Reading a nanobody interface against a ribbon-helix-helix protein

A glutamine set among leucines on a helix is the most distinctive residue of this site, offering hydrogen bonds in the middle of a greasy surface. It belongs to the target, a ribbon-helix-helix domain-containing protein from Alphaproteobacteria. All structures and binding effects described here are model predictions, not experimental findings.

Target sequence: MSSDVRKRSVTIAGHRTSFSLEDAFWSELQGIATRRDMAIAELVAEVDEGRDGNLSSALRLYVLANLQGRLGRDRDPDMPSGHEEAPEDQ

Starting nanobody (VHH) sequence: QLQLVESGGGLVQAGGSLRLSCTASGSTYSMGWFRQGPGKEREFVASISWSGSITYYVDSVKGRFTISRDNAKNTLYLQMNSLKSEDTAVYYCAAIGIEGNSLEKHWGKGTRVTVSS

Computed backbone of the complex, before any changes:
């Protein structure tokens, strides 16, 4: 209920990159990285490279796109995200 | 724990329409509708992204059903038109919401839709 948005940092190509995410979103992002056999910094770098604008927002949208696919997996593991361009990591 | 409560089910003639609602007790992200017909497993019907900009439908309902959401009211909708007997099912709301420090899938208790010939 109270704010759980926290500043996070990773190092990408020798540069410290900062962003803000809620604990639940950070936890989900880490879970995605683990399932993709990636370091968290590598996943953040992938999202950063593929997005225009604010990194915190791009990471949040990346997680949200994964959640829509995850929502459908209860009966249909191959259900795609709708019309948004989501990463194919799920 | 996030609670999801469906409403709007009932008995309707084939060719008719119904609008289902699902009210969440708190903030939700991706949401969707599933259904379970008599003697069948629960199946996906439709989903909608947090912003409402991305929707997806099972082929059997495309063009007849419309999913939408009103985030100010924490409410998900399913407009069902041109109903057929095969649409008879219990319809369930599903949503991703925060549970502790994680994002988890939550289910409503369902609302019954019966389409008579």

Numbering runs sequentially along each chain and follows no antibody scheme. At the start, the glutamine, target Gln68, forms hydrogen bonds with binder Ser30, Ser47 and Ile54. Around it, target Leu64, Leu67 and Leu71 are covered by binder side chains including Tyr29, Trp50, Ile96 and Leu103. Every mutation below is in the binder, and each variant is compared with the running best, initially the starting design.

With valine in place of Ile54, in the CDR2 loop, the variant ties with the running best in silico and is set aside. The pose shifts, but the hydrogen bond to target Gln68 survives. That bond uses the binder's backbone, which may be why a shorter side chain matters little.

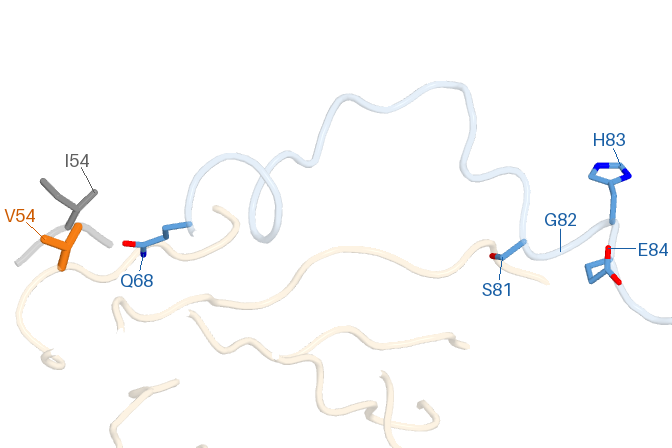
Valine (orange, the new side chain) in place of Ile54 (gray, the old one), with target residues including Gln68 and His83 in blue. Only one of the repeated predictions is pictured each time, with dashes for its possible hydrogen bonds; the text counts only contacts that most of the models share.

Serine in place of Trp50, also in CDR2, underperforms in silico. The tryptophan rests against target Leu64, whereas the serine variant has no reliably predicted pose. A small hydroxyl side chain probably cannot replace the large ring, whether in covering the leucine or in shaping the loop.

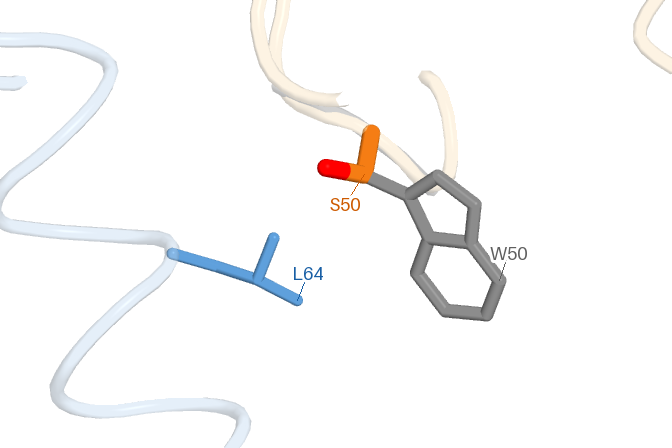
Serine in place of Trp50, shown with target Leu64.

One variant combines leucine in place of Ser47, asparagine in place of Ser51, phenylalanine in place of Asn101 and tyrosine in place of Ser102, and it underperforms in silico. Beforehand, Ser47 hydrogen-bonds to target Gln68, Ser51 has no lasting contact, and the other two graze the target around Ala24. Afterward, the binder's placement is uncertain. Leucine cannot make the serine's bond, but no single mutation can be blamed.

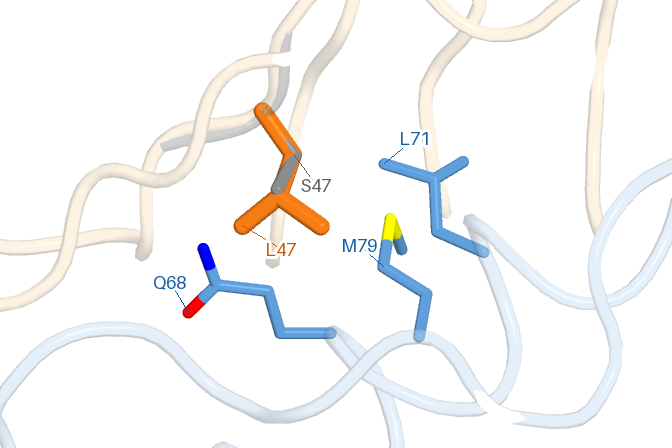
Leucine in place of Ser47, with target Gln68, Leu71 and Met79.

Proline in place of Ser30, in CDR1, outperforms the running best by a wide margin in silico and is carried forward. Serine touches target Leu67 and Gln68 and bonds to the latter's backbone. Proline gives up that bond, keeps both neighbors and adds target Leu71. As the pose shifts, binder Ile96 reaches target Arg70 and binder Trp50 leaves target Leu64. The compact nonpolar ring plausibly suits the leucines and may also stiffen the loop.

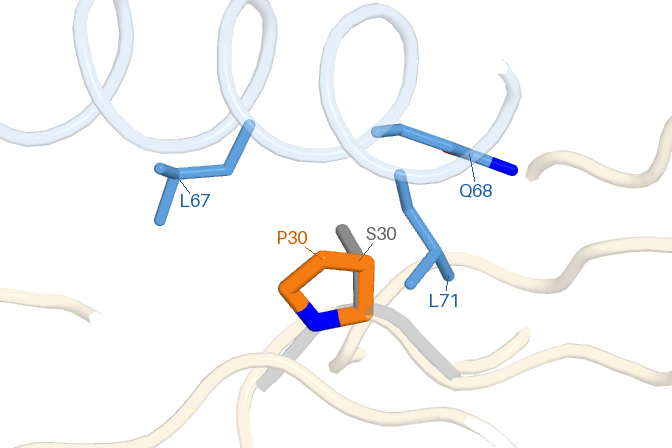
Proline in place of Ser30, with target Leu67, Gln68 and Leu71.

In CDR3, glutamine in place of Leu103 underperforms badly in silico. Leucine lies against target Ala24, Phe25, Glu28 and Leu67 while its backbone bonds to target Arg70. Glutamine yields no dependable pose, suggesting that a polar amide is costly to bury in this largely nonpolar patch.

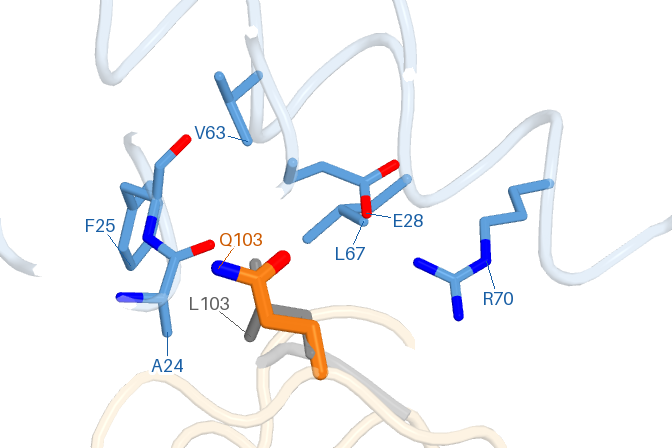
Glutamine in place of Leu103, with target Ala24, Phe25, Glu28 and Leu67.

Arginine in place of Ser49 performs about level in silico, so the running best stands. Serine only brushes target Gln68, while arginine lies against it. The shifted pose returns binder Trp50 to target Leu64 but breaks the bond from binder Ile54 to Gln68, so gains and losses may cancel.

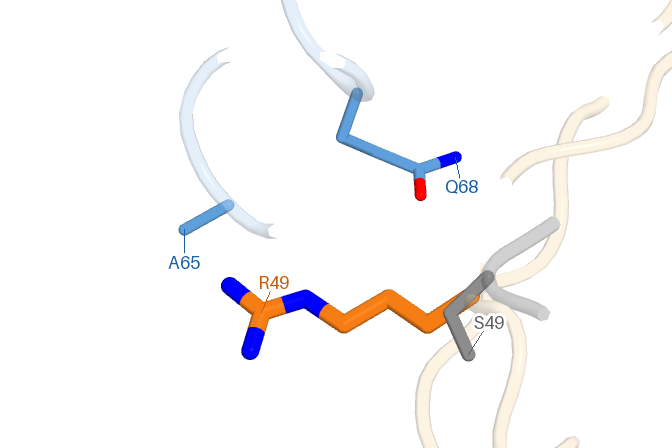
Arginine in place of Ser49, with target Ala65 and Gln68.

At the base of CDR3, valine in place of Ala94 underperforms in silico. Valine makes fuller contact with target Leu71, which alanine scarcely reaches, but the pose moves and binder Lys105 loses its hydrogen bond to that leucine's backbone. The added packing may not repay the lost bond.

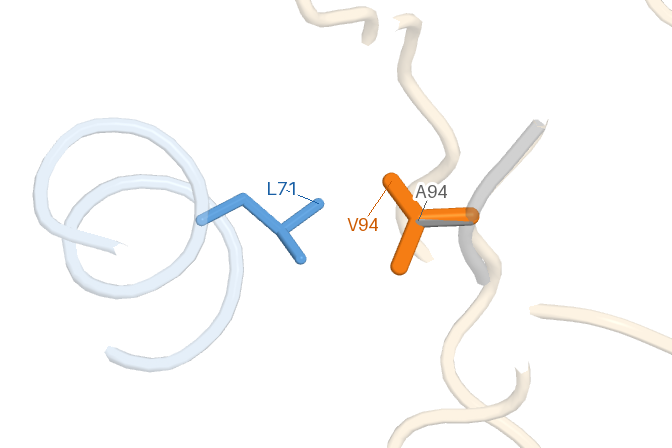
Valine in place of Ala94, shown with target Leu71.

The variant with glutamate in place of Gly32 underperforms severely in silico. This glycine, on the strand following CDR1, just grazes target Leu71, and with glutamate the complex cannot be placed with confidence. Either bulk or charge could be responsible.

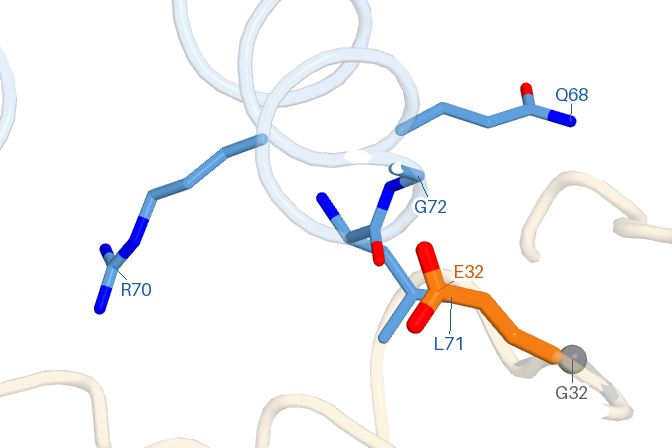
Glutamate in place of Gly32, with target Gln68, Arg70, Leu71 and Gly72.

Histidine in place of Ser47 underperforms in silico. It preserves serine's hydrogen bond to target Gln68 and adds packing there, while binder Trp50 regains target Leu64 in a shifted pose. These contacts do not explain the decline.

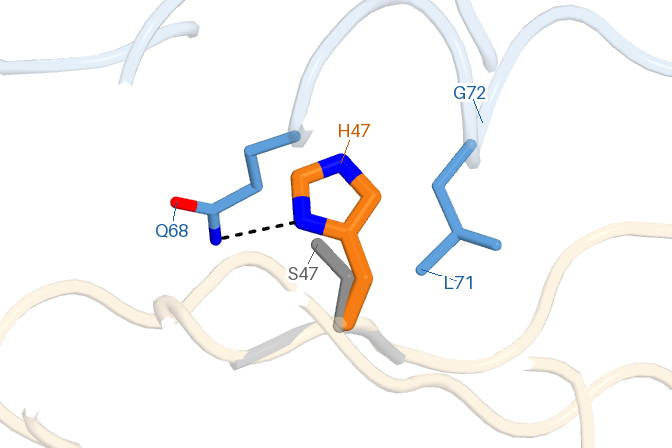
Histidine in place of Ser47, with target Gln68, Leu71 and Gly72.

With methionine in place of Gly32, the design greatly underperforms in silico. Glycine's light touch on target Leu71 again gives way to an uncertain pose. Since an uncharged side chain fares as poorly as glutamate, lack of room is the likelier explanation for both.

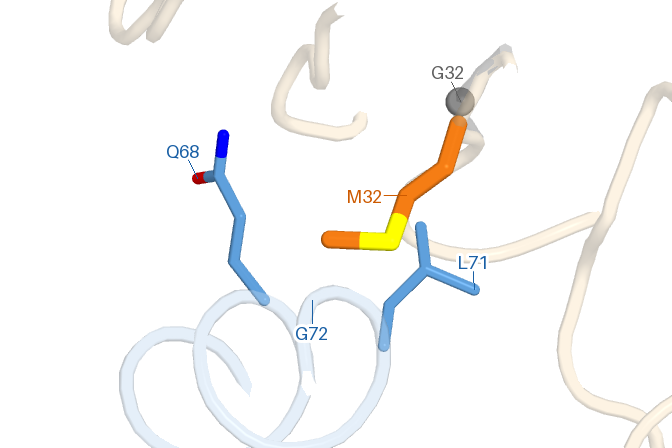
Methionine in place of Gly32, with target Gln68, Leu71 and Gly72.

Together, glycine in place of Tyr29, arginine in place of Ile48, proline in place of Ile98 and histidine in place of Gly100 underperform heavily in silico. In the running best, Tyr29 covers target Phe25 and Leu64, Ile98 meets target Ala24, and the other two make only glancing contact. No trustworthy pose emerges for the variant. Lost packing and distorted loops are both plausible, but the causes cannot be separated.

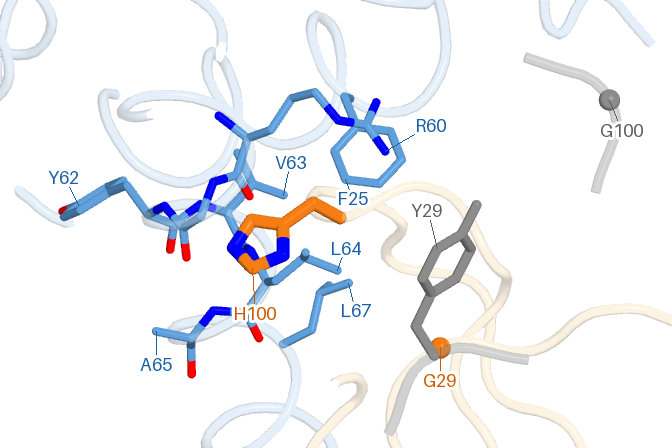
Histidine in place of Gly100 and glycine in place of Tyr29, with target residues including Phe25, Leu64 and Leu67.

Phenylalanine in place of Leu103 outperforms in silico and joins the running best. Like leucine, it contacts target Ala24, Phe25, Glu28 and Leu67 and keeps the backbone bond to target Arg70. With the partners unchanged, the larger ring presumably fills the same space more completely. A preference for nonpolar bulk would also account for the glutamine result.

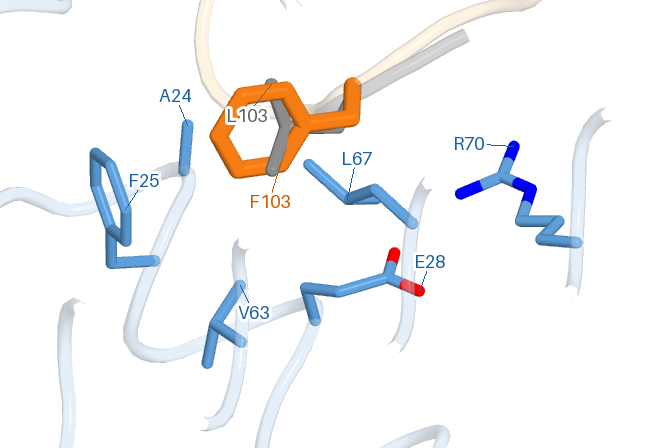
Phenylalanine in place of Leu103, with target Ala24, Phe25, Glu28, Leu67 and Arg70.

Alanine in place of Lys105, near the end of CDR3, underperforms sharply in silico. Lysine lies along target Leu71 and hydrogen-bonds to its backbone. A methyl group has neither the reach nor the donor for this, which may be why the variant finds no convincing pose.

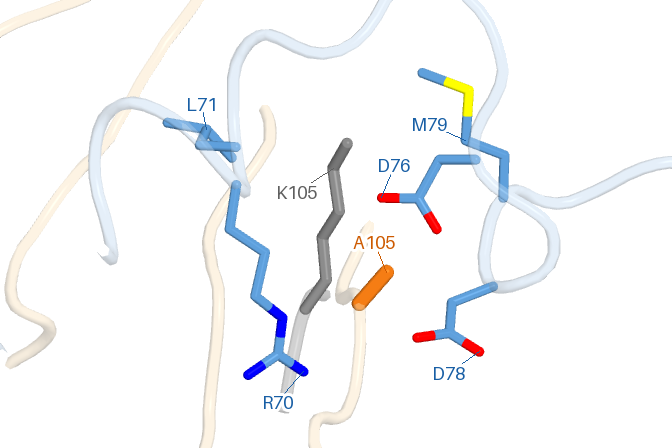
Alanine in place of Lys105, with target residues including Arg70 and Leu71.

Given proline in place of Asn101, the binder underperforms by a large margin in silico. In the running best, this asparagine touches target Asp23 and shares a backbone-to-backbone hydrogen bond with target Ala24. The proline variant's pose is unresolved. Proline lacks an amide hydrogen and restricts backbone angles, either of which could disrupt this stretch of CDR3.

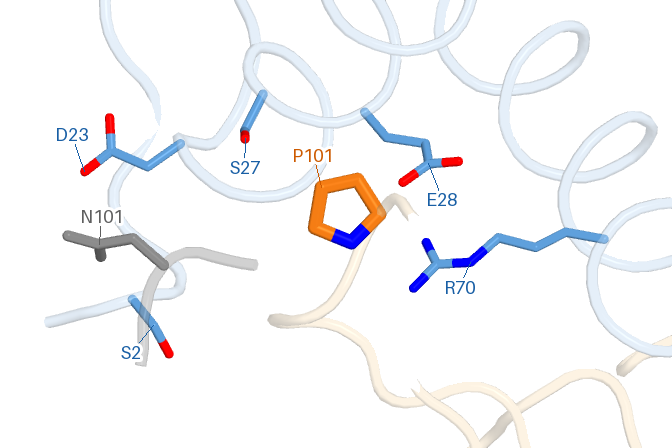
Proline in place of Asn101, with target residues including Asp23, Ser27 and Glu28.

A variant carrying phenylalanine in place of Tyr29, leucine in place of Ile54, leucine in place of Phe103 and arginine in place of Lys105 underperforms in silico. In its altered pose, position 29 adds target Phe25 and Leu67, and position 54 keeps its backbone bond. However, position 103 loses Phe25, and arginine touches target Leu71 without lysine's hydrogen bond. The return to leucine at 103 probably contributes, since that difference has been tested alone.

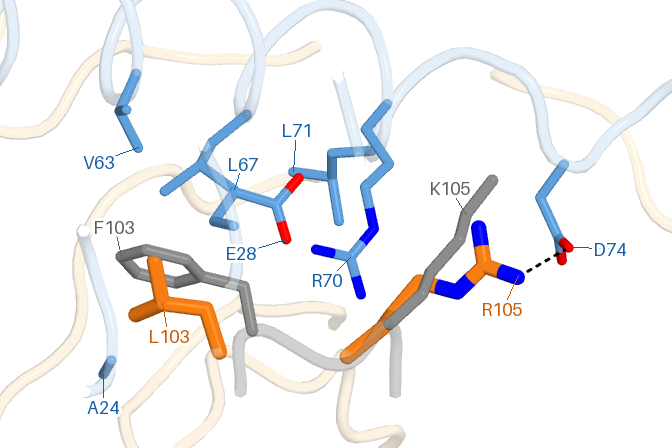
Leucine in place of Phe103 and arginine in place of Lys105, with target Ala24, Leu67, Arg70 and Leu71.

Leucine in place of Tyr56, just beyond the CDR2 turn, roughly matches the running best in silico and is not retained. Both side chains lean on target Gln68 despite a change in pose, so an aromatic ring seems unnecessary here.

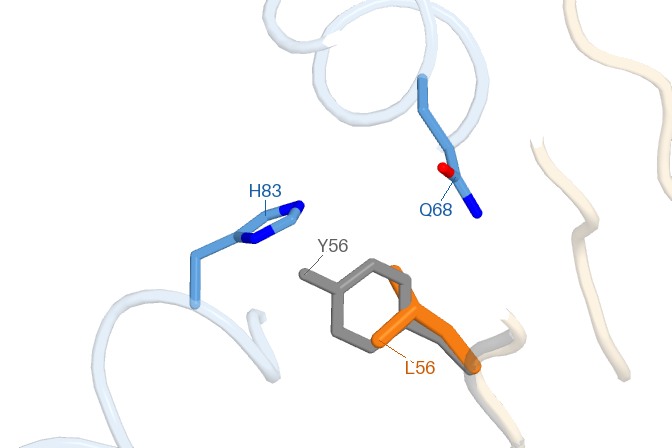
Leucine in place of Tyr56, with target Gln68 and His83.

Putting leucine in place of Pro30 makes the design underperform in silico. Leucine holds target Leu67 and Gln68 but loses Leu71, and the binder shifts. Binder Phe34 gains target Leu71 and binder Phe103 gains target Val63, yet Ile96 leaves both target leucines and Phe103 loses its bond to target Arg70. Proline's advantage therefore seems to involve its shape as well as its nonpolar character.

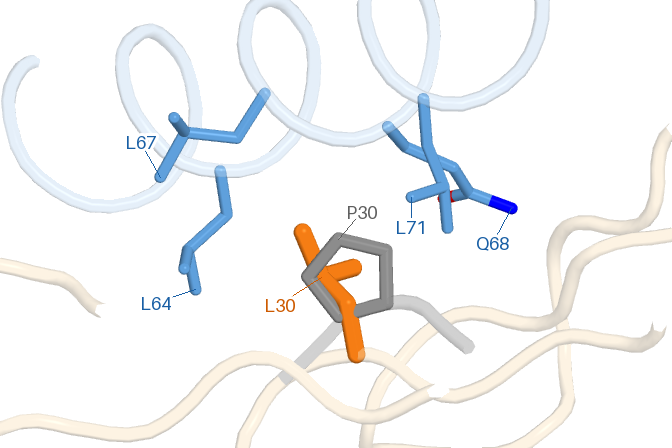
Leucine in place of Pro30, with target Leu64, Leu67, Gln68 and Leu71.

The combination of phenylalanine in place of Tyr29, aspartate in place of Ser51, threonine in place of Ala94 and threonine in place of Ser102 outperforms in silico and becomes the running best. Position 29 stays on target Leu64, position 51 still has no steady partner, and Thr102 only skims target Ala24 and now Ser27. Thr94 closes up against target Leu71, and a shift brings binder Phe34 onto target Gly72. Unlike the valine variant at 94, this one keeps the Lys105 hydrogen bond, though none of the four mutations can be credited individually.

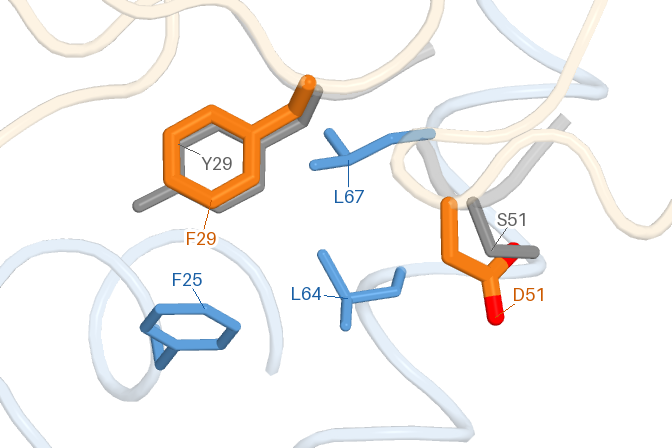
Phenylalanine in place of Tyr29 and aspartate in place of Ser51, with target Phe25, Leu64 and Leu67.

Tryptophan in place of Ile96, in CDR3, underperforms drastically in silico. Isoleucine nestles against target Leu67 and Leu71, while tryptophan leaves the binder without a credible pose. Its double ring is probably too large for the space.

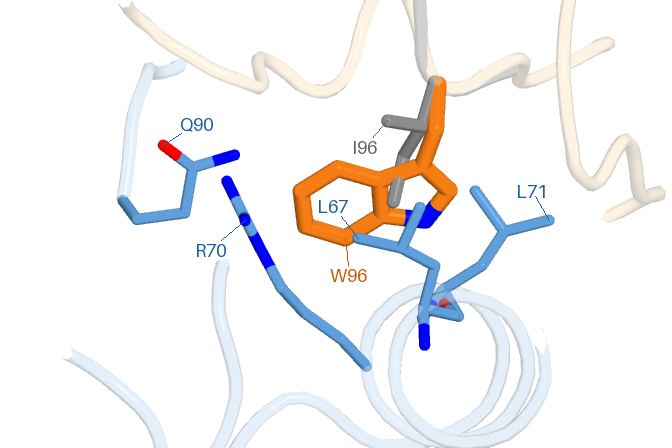
Tryptophan in place of Ile96, with target Leu67, Arg70 and Leu71.

The overall best design carries Phe29, Pro30, Asp51, Thr94, Thr102 and Phe103. It far outperforms the start in silico, and its interface is predicted with confidence.

Final sequence: QLQLVESGGGLVQAGGSLRLSCTASGSTFPMGWFRQGPGKEREFVASISWDGSITYYVDSVKGRFTISRDNAKNTLYLQMNSLKSEDTAVYYCTAIGIEGNTFEKHWGKGTRVTVSS

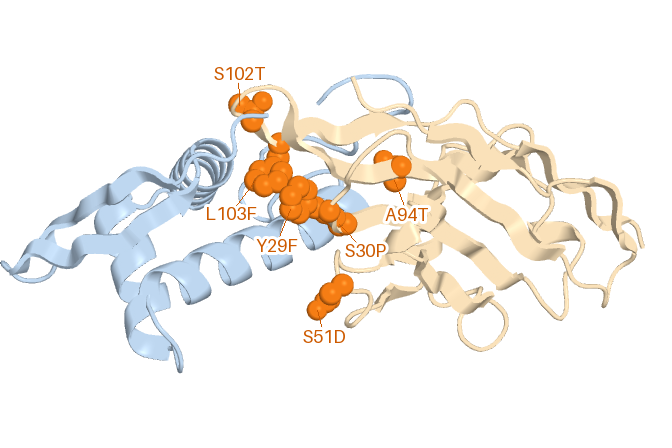
The whole final complex, with the target pale blue, the binder pale orange and the side chains that differ from the start as orange spheres.

Against this target, the predictions favor close-fitting nonpolar side chains. The clearest preferences are proline at binder position 30, against target Leu67, Gln68 and Leu71, and phenylalanine at 103, spanning target Ala24, Phe25, Glu28 and Leu67. Isoleucine at 96 covers Leu67 and Leu71, and aromatic rings at 29 and 50 cover target Leu64. The favored hydrogen bonds run from binder Ser47 and the backbone of position 54 to target Gln68, from binder Lys105 to the backbone of target Leu71, and from the backbone of position 103 to target Arg70.

Binder positions 49, 54 and 56 tolerate the single mutations tried there. Elsewhere, the predictions argue against long side chains at 32, extra bulk at 47 or 96, leucine at 30, valine at 94, proline at 101, a polar residue at 103, and trimming Trp50 or Lys105.